The target is an HTH merR-type domain-containing protein from the Patescibacteria group, and the sequence used here may be only one domain of it. Domains of the MerR type are best known for binding DNA. The binder is a minibinder of 69 residues, built from three helices joined by short loops. Every structure described here was computed, and the verdicts on the variants likewise come from predicted interfaces, not from affinities measured at the bench.

Target sequence: MTTQQEQEQYLRRGRLLNQLERGNSISETDSAWFLGINTKTLNSWFHSGLLSPGRVVTSGGRGLGLINYNAEQLARAAVIQGLKRTPRYTGDDIRAALREPGYLSHYRDLIPAELHQMLGLTDKIS
Starting design: MKEEEKEKRRKRLKKLAEKMDDDDVKGLKRYSKRQIERSKRIPNPEERRKHYEVALERKEVIEEVMEER

Here is the predicted structure of the unmutated complex.
Amino acid sequence: MTTQQEQEQYLRRGRLLNQLERGNSISETDSAWFLGINTKTLNSWFHSGLLSPGRVVTSGGRGLGLINYNAEQLARAAVIQGLKRTPRYTGDDIRAALREPGYLSHYRDLIPAELHQMLGLTDKIS
Amino acid sequence: MKEEEKEKRRKRLKKLAEKMDDDDVKGLKRYSKRQIERSKRIPNPEERRKHYEVALERKEVIEEVMEER
Repeated sequence: MTTQQEQEQYLRRGRLLNQLERGNSISETDSAWFLGINTKTLNSWFHSGLLSPGRVVTSGGRGLGLINYNAEQLARAAVIQGLKRTPRYTGDDIRAALREPGYLSHYRDLIPAELHQMLGLTDKIS
Repeated sequence: MKEEEKEKRRKRLKKLAEKMDDDDVKGLKRYSKRQIERSKRIPNPEERRKHYEVALERKEVIEEVMEER
């Protein structure tokens, strides 16, 4: 990887974080890049309901709709990825974990640190 | 890294950042400050110093771009 590529990745990551901090959503392609997840995998999680409990319906309402993700959904995807890499977790275990209130706090170590403050995950103990 | 290589890296980053709008540049400044803080928590001293130096350089370049606007 060249120094120019490192600079461009730095700038891209910073821009995406700025958008997320402002409360905006970012594209599915940018989300996949940010998390280091295959875009088709992320898309599969969205459409299966694993990533989102319900479908985000855009104009047209079909499989060609644009999918954008906010910081909370990116954090959820990071948790899914981390749990799938954990040998003790089956698909049912992952689904159960994602239904528990406060799961983002519980699994905060699986979530990119840059998202912690904007999601209120910086301190579990006051 | 040699001083000549560091200066080339610095100039390249500045050129790229000058093309960004004001909101994105401000966001990059905040991002750079967080990268500096994150580097301090790296356990390995060699990795910590390397990441810190790069993050500091980026912050300084971003501040230059902001000051010139």

The starting design is strongly charged, with many lysines, arginines and glutamates and only a scattering of nonpolar side chains. The prediction did not settle on a trustworthy placement for it against the target, so at the outset none of its residues could be assigned a dependable partner. It served as the first running best, and each variant was compared with the running best of its moment.

The first variant carried I62G, in helix 3 of the binder. Once the swap was introduced, the binder became a weaker binder by prediction, and the starting design was kept. Neither I62 nor G62 had a reliable target contact, so the interface does not explain the result. Glycine has no side chain and makes helices more flexible, which may have cost the binder some of its own stability.

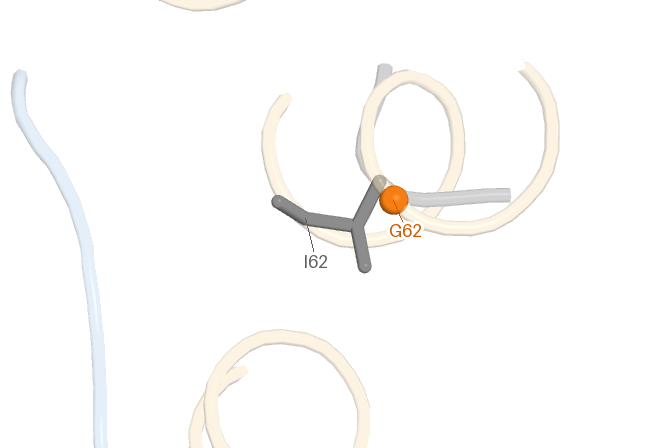
Close-up of I62G, with the old side chain in gray and the new one in orange; any target residues would be blue, but none lies close enough to be drawn. The close-ups each come from a single predicted structure, whose polar contacts are dashed; the description keeps to bonds found in a majority of the models.

The second variant combined M20L, in the loop between helices 1 and 2, with Y31F in helix 2 and K59L in helix 3. Once these swaps were made, the predicted interaction with the target was undermined, and the starting design stayed in place. No dependable contact was seen at any of the three positions, before or after. The contacts therefore give no reason, and the loss cannot be pinned on one swap.

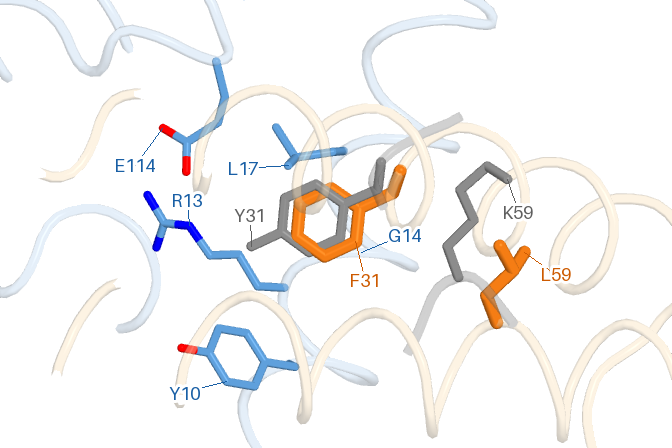
Close-up of Y31F and K59L, with target residues Y10, R13, G14, L17 and E114.

The third variant joined L16E in helix 1, M20L in the loop and L28T in helix 2. With all three made, the binder was predicted to grip the target more loosely than the running best did, so it was set aside. Again no position had a settled contact. Two of the swaps replaced a nonpolar leucine with something more polar, which may have weakened nonpolar packing, but the variant does not separate their effects.

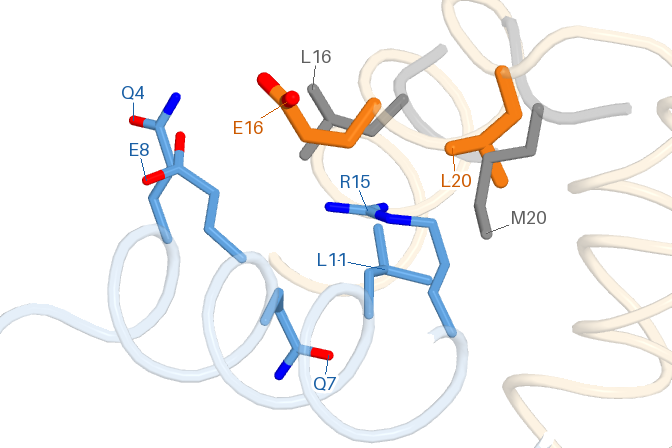
Close-up of L16E and M20L, with target residues Q4, Q7, E8, L11 and R15.

The fourth variant was Y31D, a single swap in helix 2. Compared with the running best, it was predicted to reduce affinity for the target, and the starting design was retained. The pose was uncertain on both sides of the comparison. Aspartate gives up the large aromatic ring of tyrosine and adds a negative charge, and either change could have contributed.

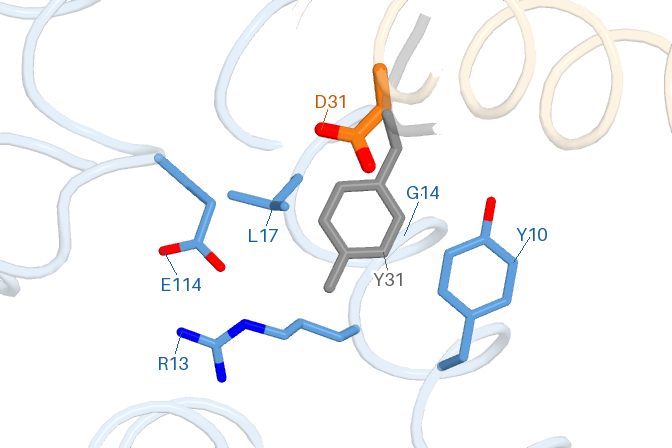
Close-up of Y31D, with target residues Y10, R13, G14, L17 and E114.

The fifth variant was S32A, next door in helix 2. In its presence, predicted binding to the target appeared unaffected, and the starting design remained the running best. Serine and alanine are both small and differ mainly by one hydroxyl. With no dependable contact for either, the likeliest inference is that this hydroxyl was not doing essential work.

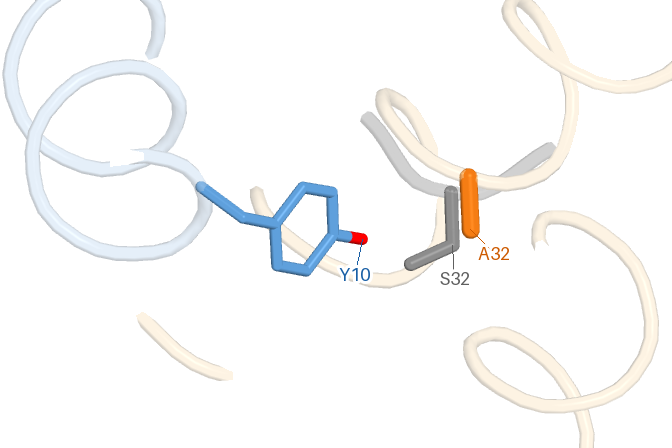
Close-up of S32A, with target residue Y10.

The sixth variant was L16Q, in helix 1. Once it was introduced, the binder was predicted to become a weaker one, and it was not carried forward. Glutamine is similar in length to leucine but polar, and unlike glutamate it brings no charge. The result hints that position 16 favors a nonpolar side chain, although no reliable contact was available to confirm it.

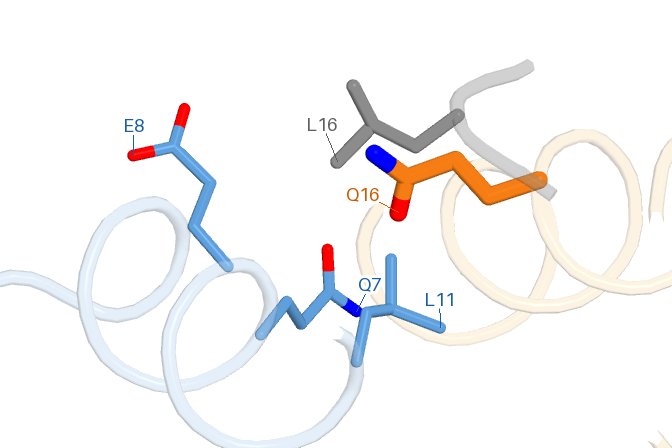
Close-up of L16Q, with target residues Q7, E8 and L11.

The seventh variant was R12H, also in helix 1. Once it was made, the predicted interaction was preserved as in the running best, so the starting design stayed. R12 had no dependable contact, whereas H12 was placed against Q4 and Q7 of the target. Those new contacts evidently did not amount to a predicted gain, and the contacts alone do not say why.

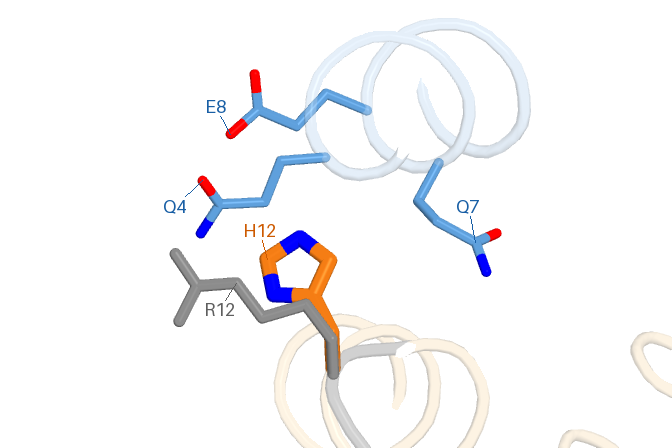
Close-up of R12H, with target residues Q4, Q7 and E8.

The eighth variant was D24K, near the start of helix 2. With this swap, the binder was predicted to grip the target more loosely than the running best did, and the starting design was kept. Neither side chain had a settled partner. The swap reverses the charge, from negative to positive, and that reversal is the plainest candidate for the loss.

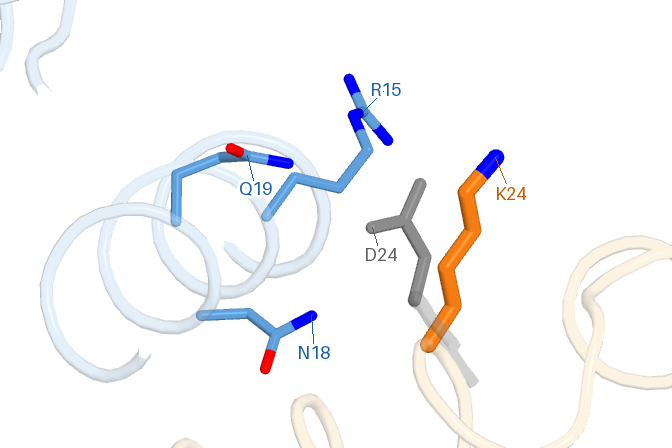
Close-up of D24K, with target residues R15, N18 and Q19.

The ninth variant was L28V, in helix 2. Compared with the running best, it was predicted to enhance affinity for the target by a large margin, and it became the new running best. L28 had no dependable contact, while V28 sat against Y10, L11 and G14 of the target. Valine is nonpolar like leucine but smaller, so it may fit more easily beside a glycine.

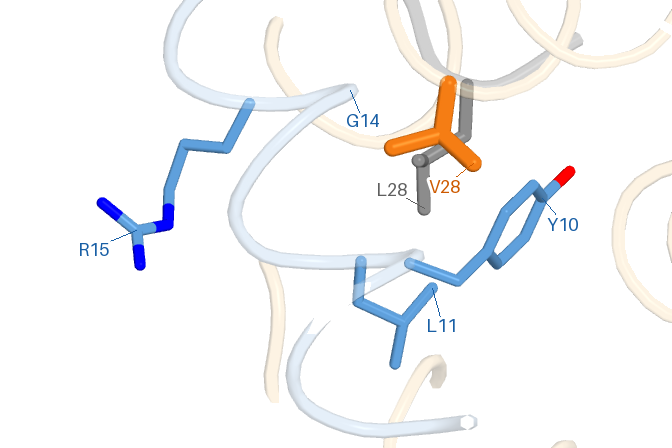
Close-up of L28V, with target residues Y10, L11, G14 and R15.

The tenth variant returned to position 31 with Y31F, now alone and on the background of V28. In its presence, predicted binding appeared diminished, and the L28V design was kept. Y31 lay against Y10, R13, G14 and L17, and F31 touched the same four residues. Elsewhere, the binder's M20 gained a contact with R15. The swap removes only a hydroxyl, whose loss may have mattered here, but the contact pattern does not show how.

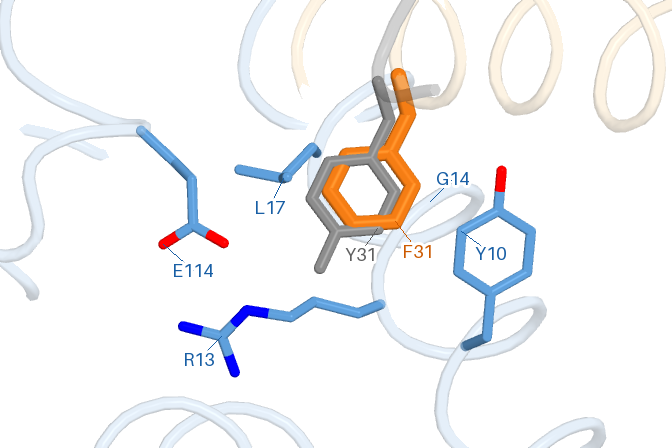
Close-up of Y31F on the V28 background, with target residues Y10, R13, G14, L17 and E114.

The eleventh variant was R12V, in helix 1. Once it was introduced, the binder became a tighter binder in the prediction, and it replaced the running best. R12 had rested on Q4 alone, whereas V12 packed against T3, Q4 and Q7. The binder's R58 also gained a hydrogen bond to Q7, while D23 lost a backbone hydrogen bond to N18 and D24 lost one to Q19. A compact, uncharged side chain may simply pack better here than a long, charged one, enough to outweigh those losses.

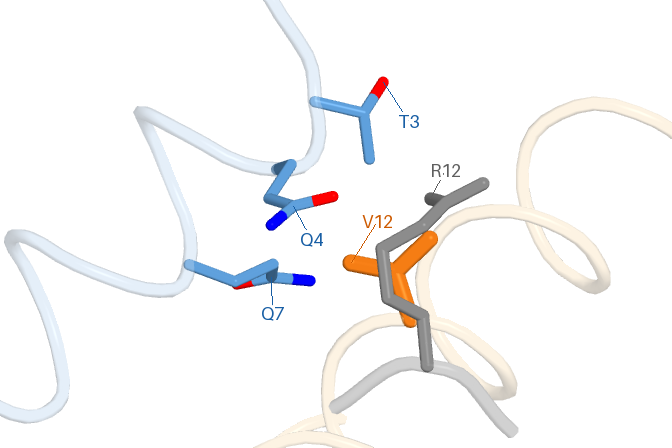
Close-up of R12V, with target residues T3, Q4 and Q7.

The twelfth variant tried Y31F once more, this time with both V28 and V12 present. Once it was made, the modelled interaction was preserved as in the running best, and Y31 was kept. The ring again met Y10, R13, G14 and L17, exactly as tyrosine's had. The same swap had been predicted to weaken the previous background, so the value of the hydroxyl seems to depend on its surroundings, while the aromatic ring is common to both.

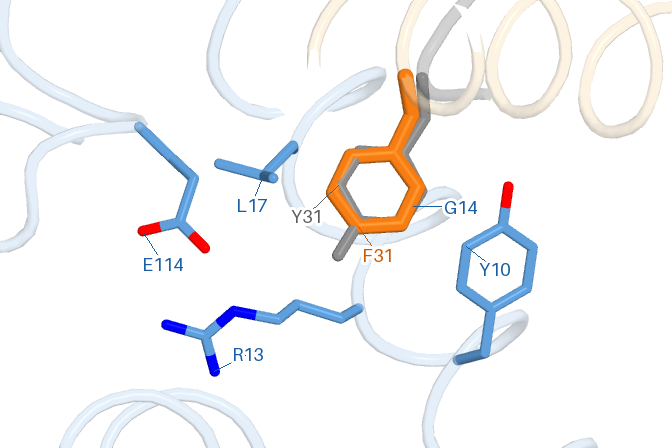
Close-up of Y31F on the V12 and V28 background, with target residues Y10, R13, G14, L17 and E114.

The thirteenth variant was R58W, in helix 3. With this swap, the binder was predicted to grip the target far more loosely than the running best did, and it was rejected. R58 had hydrogen-bonded to Q7 and packed against Y10; with W58 the placement was no longer dependable. Tryptophan is bulky and carries no positive charge, so it is a poor stand-in for a long, flexible, polar arginine.

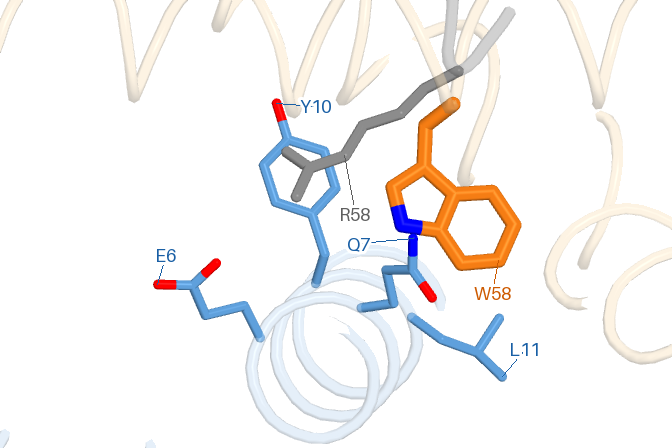
Close-up of R58W, with target residues E6, Q7, Y10 and L11.

The fourteenth variant was D24Y, in helix 2. Compared with the running best, it was predicted to reduce affinity for the target severely, and D24 was retained. Both side chains lay against R15, but only aspartate offers a negative charge to that positive residue. Other contacts shifted as well: S32 gained a hydrogen bond to Y10, V28 lost its contact with G14, and R38 lost a salt bridge with E114. The missing charge is a reasonable explanation, though perhaps not the whole one.

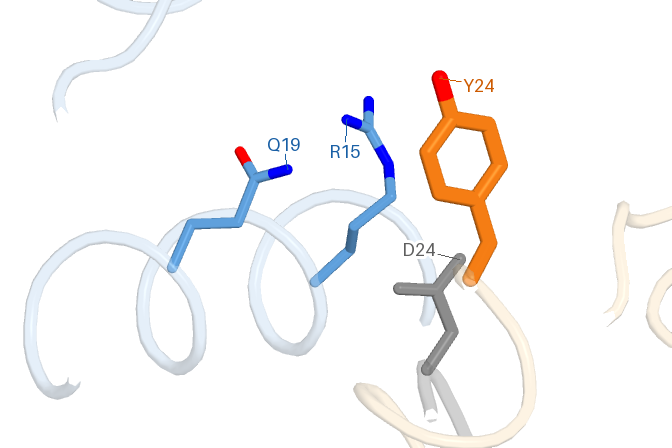
Close-up of D24Y, with target residues R15 and Q19.

The fifteenth variant was K8A, in helix 1. In its presence, predicted binding appeared unaffected, and K8 stayed in the running best. The lysine had only brushed T3, and the alanine had no lasting contact. A hydrogen bond from S32 to Y10 appeared elsewhere. Losing so marginal a contact would be expected to cost little.

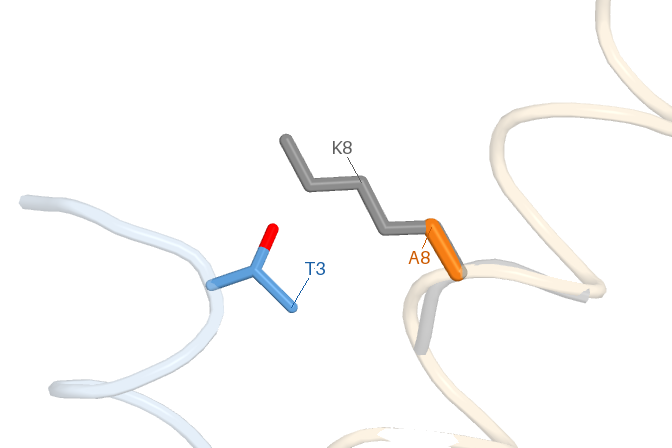
Close-up of K8A, with target residue T3.

The sixteenth variant was Y31Q, in helix 2. Once it was introduced, the binder was predicted to become a far weaker one, and Y31 was kept. Tyrosine had packed on Y10, R13, G14 and L17; with glutamine, no reliable placement remained. Glutamine is polar but has no ring, which suggests that the aromatic surface, more than polarity, is what counts here.

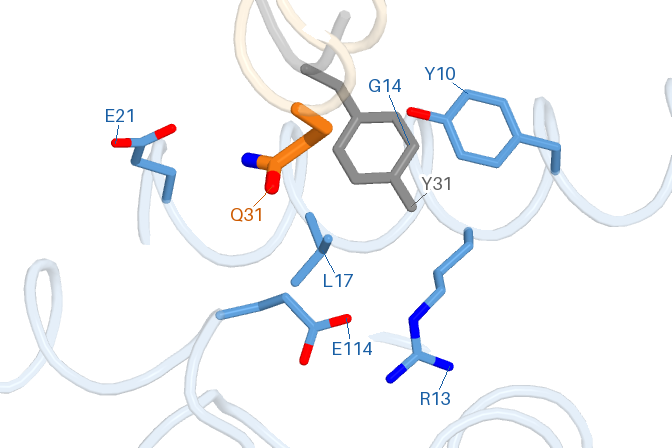
Close-up of Y31Q, with target residues Y10, R13, G14, L17, E21 and E114.

The seventeenth variant combined M20L in the loop with Y31F and Q35N in helix 2. Once these were made, the predicted interaction with the target was strengthened, and the variant became the new running best. M20 had touched L11 and R15, while L20 kept only R15. F31 held the same four partners as Y31. Q35 had grazed E114, and N35 grazed Y10 instead. L16 gained a contact with Q4, and R38 lost its salt bridge with E114. Y31F alone had made no clear difference on this background, so the gain probably needed M20L, Q35N or the combination, and the contacts do not say which.

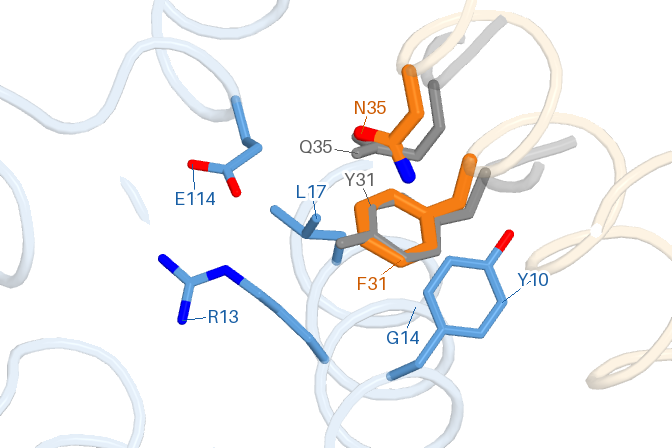
Close-up of Y31F and Q35N, with target residues Y10, R13, G14, L17 and E114.

That seventeenth variant was the overall best, predicted to be far better than the starting design. It carries R12V, M20L, L28V, Y31F and Q35N.

Final design: MKEEEKEKRRKVLKKLAEKLDDDDVKGVKRFSKRNIERSKRIPNPEERRKHYEVALERKEVIEEVMEER

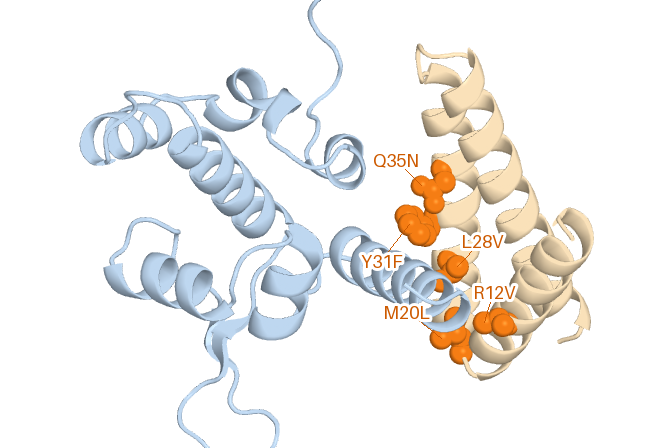
The whole final complex, with the target in pale blue, the binder in pale orange, and the side chains that differ from the starting design as orange spheres.

The predictions favor a binder that lays a nonpolar strip along the target's helices and surrounds it with well-placed charges. In helix 1, position 12 favors a compact nonpolar side chain: V12 packs on T3, Q4 and Q7, and it outdid arginine, which histidine had only equalled. Position 16 favors leucine, which meets Q4, Q7, E8 and L11 in the final model; glutamine was predicted to be worse, as was glutamate, though only alongside other swaps. In helix 2, position 28 favors valine, beside L11 and G14. Position 31 needs an aromatic ring against Y10, R13, G14 and L17. Phenylalanine and tyrosine can both serve, depending on the background, but aspartate and glutamine were predicted to weaken binding.

Charge should answer charge. D24 pairs with R15 and D23 with R22, while R30 and R34 both form salt bridges with E21. Of these, only D24 was tested, and both lysine and tyrosine there were predicted to be worse. In helix 3, R58 should stay, since it reaches Q7 and Y10 and tryptophan was predicted to be much worse. Positions 8 and 32 appear tolerant of alanine. What to avoid is a polar side chain in place of L16 or the ring at 31, the loss of the negative charge at 24, bulk at 58, and glycine at 62, even though I62 has no contact to explain its importance. The benefit of L20 and N35 remains tentative, because neither was tested alone.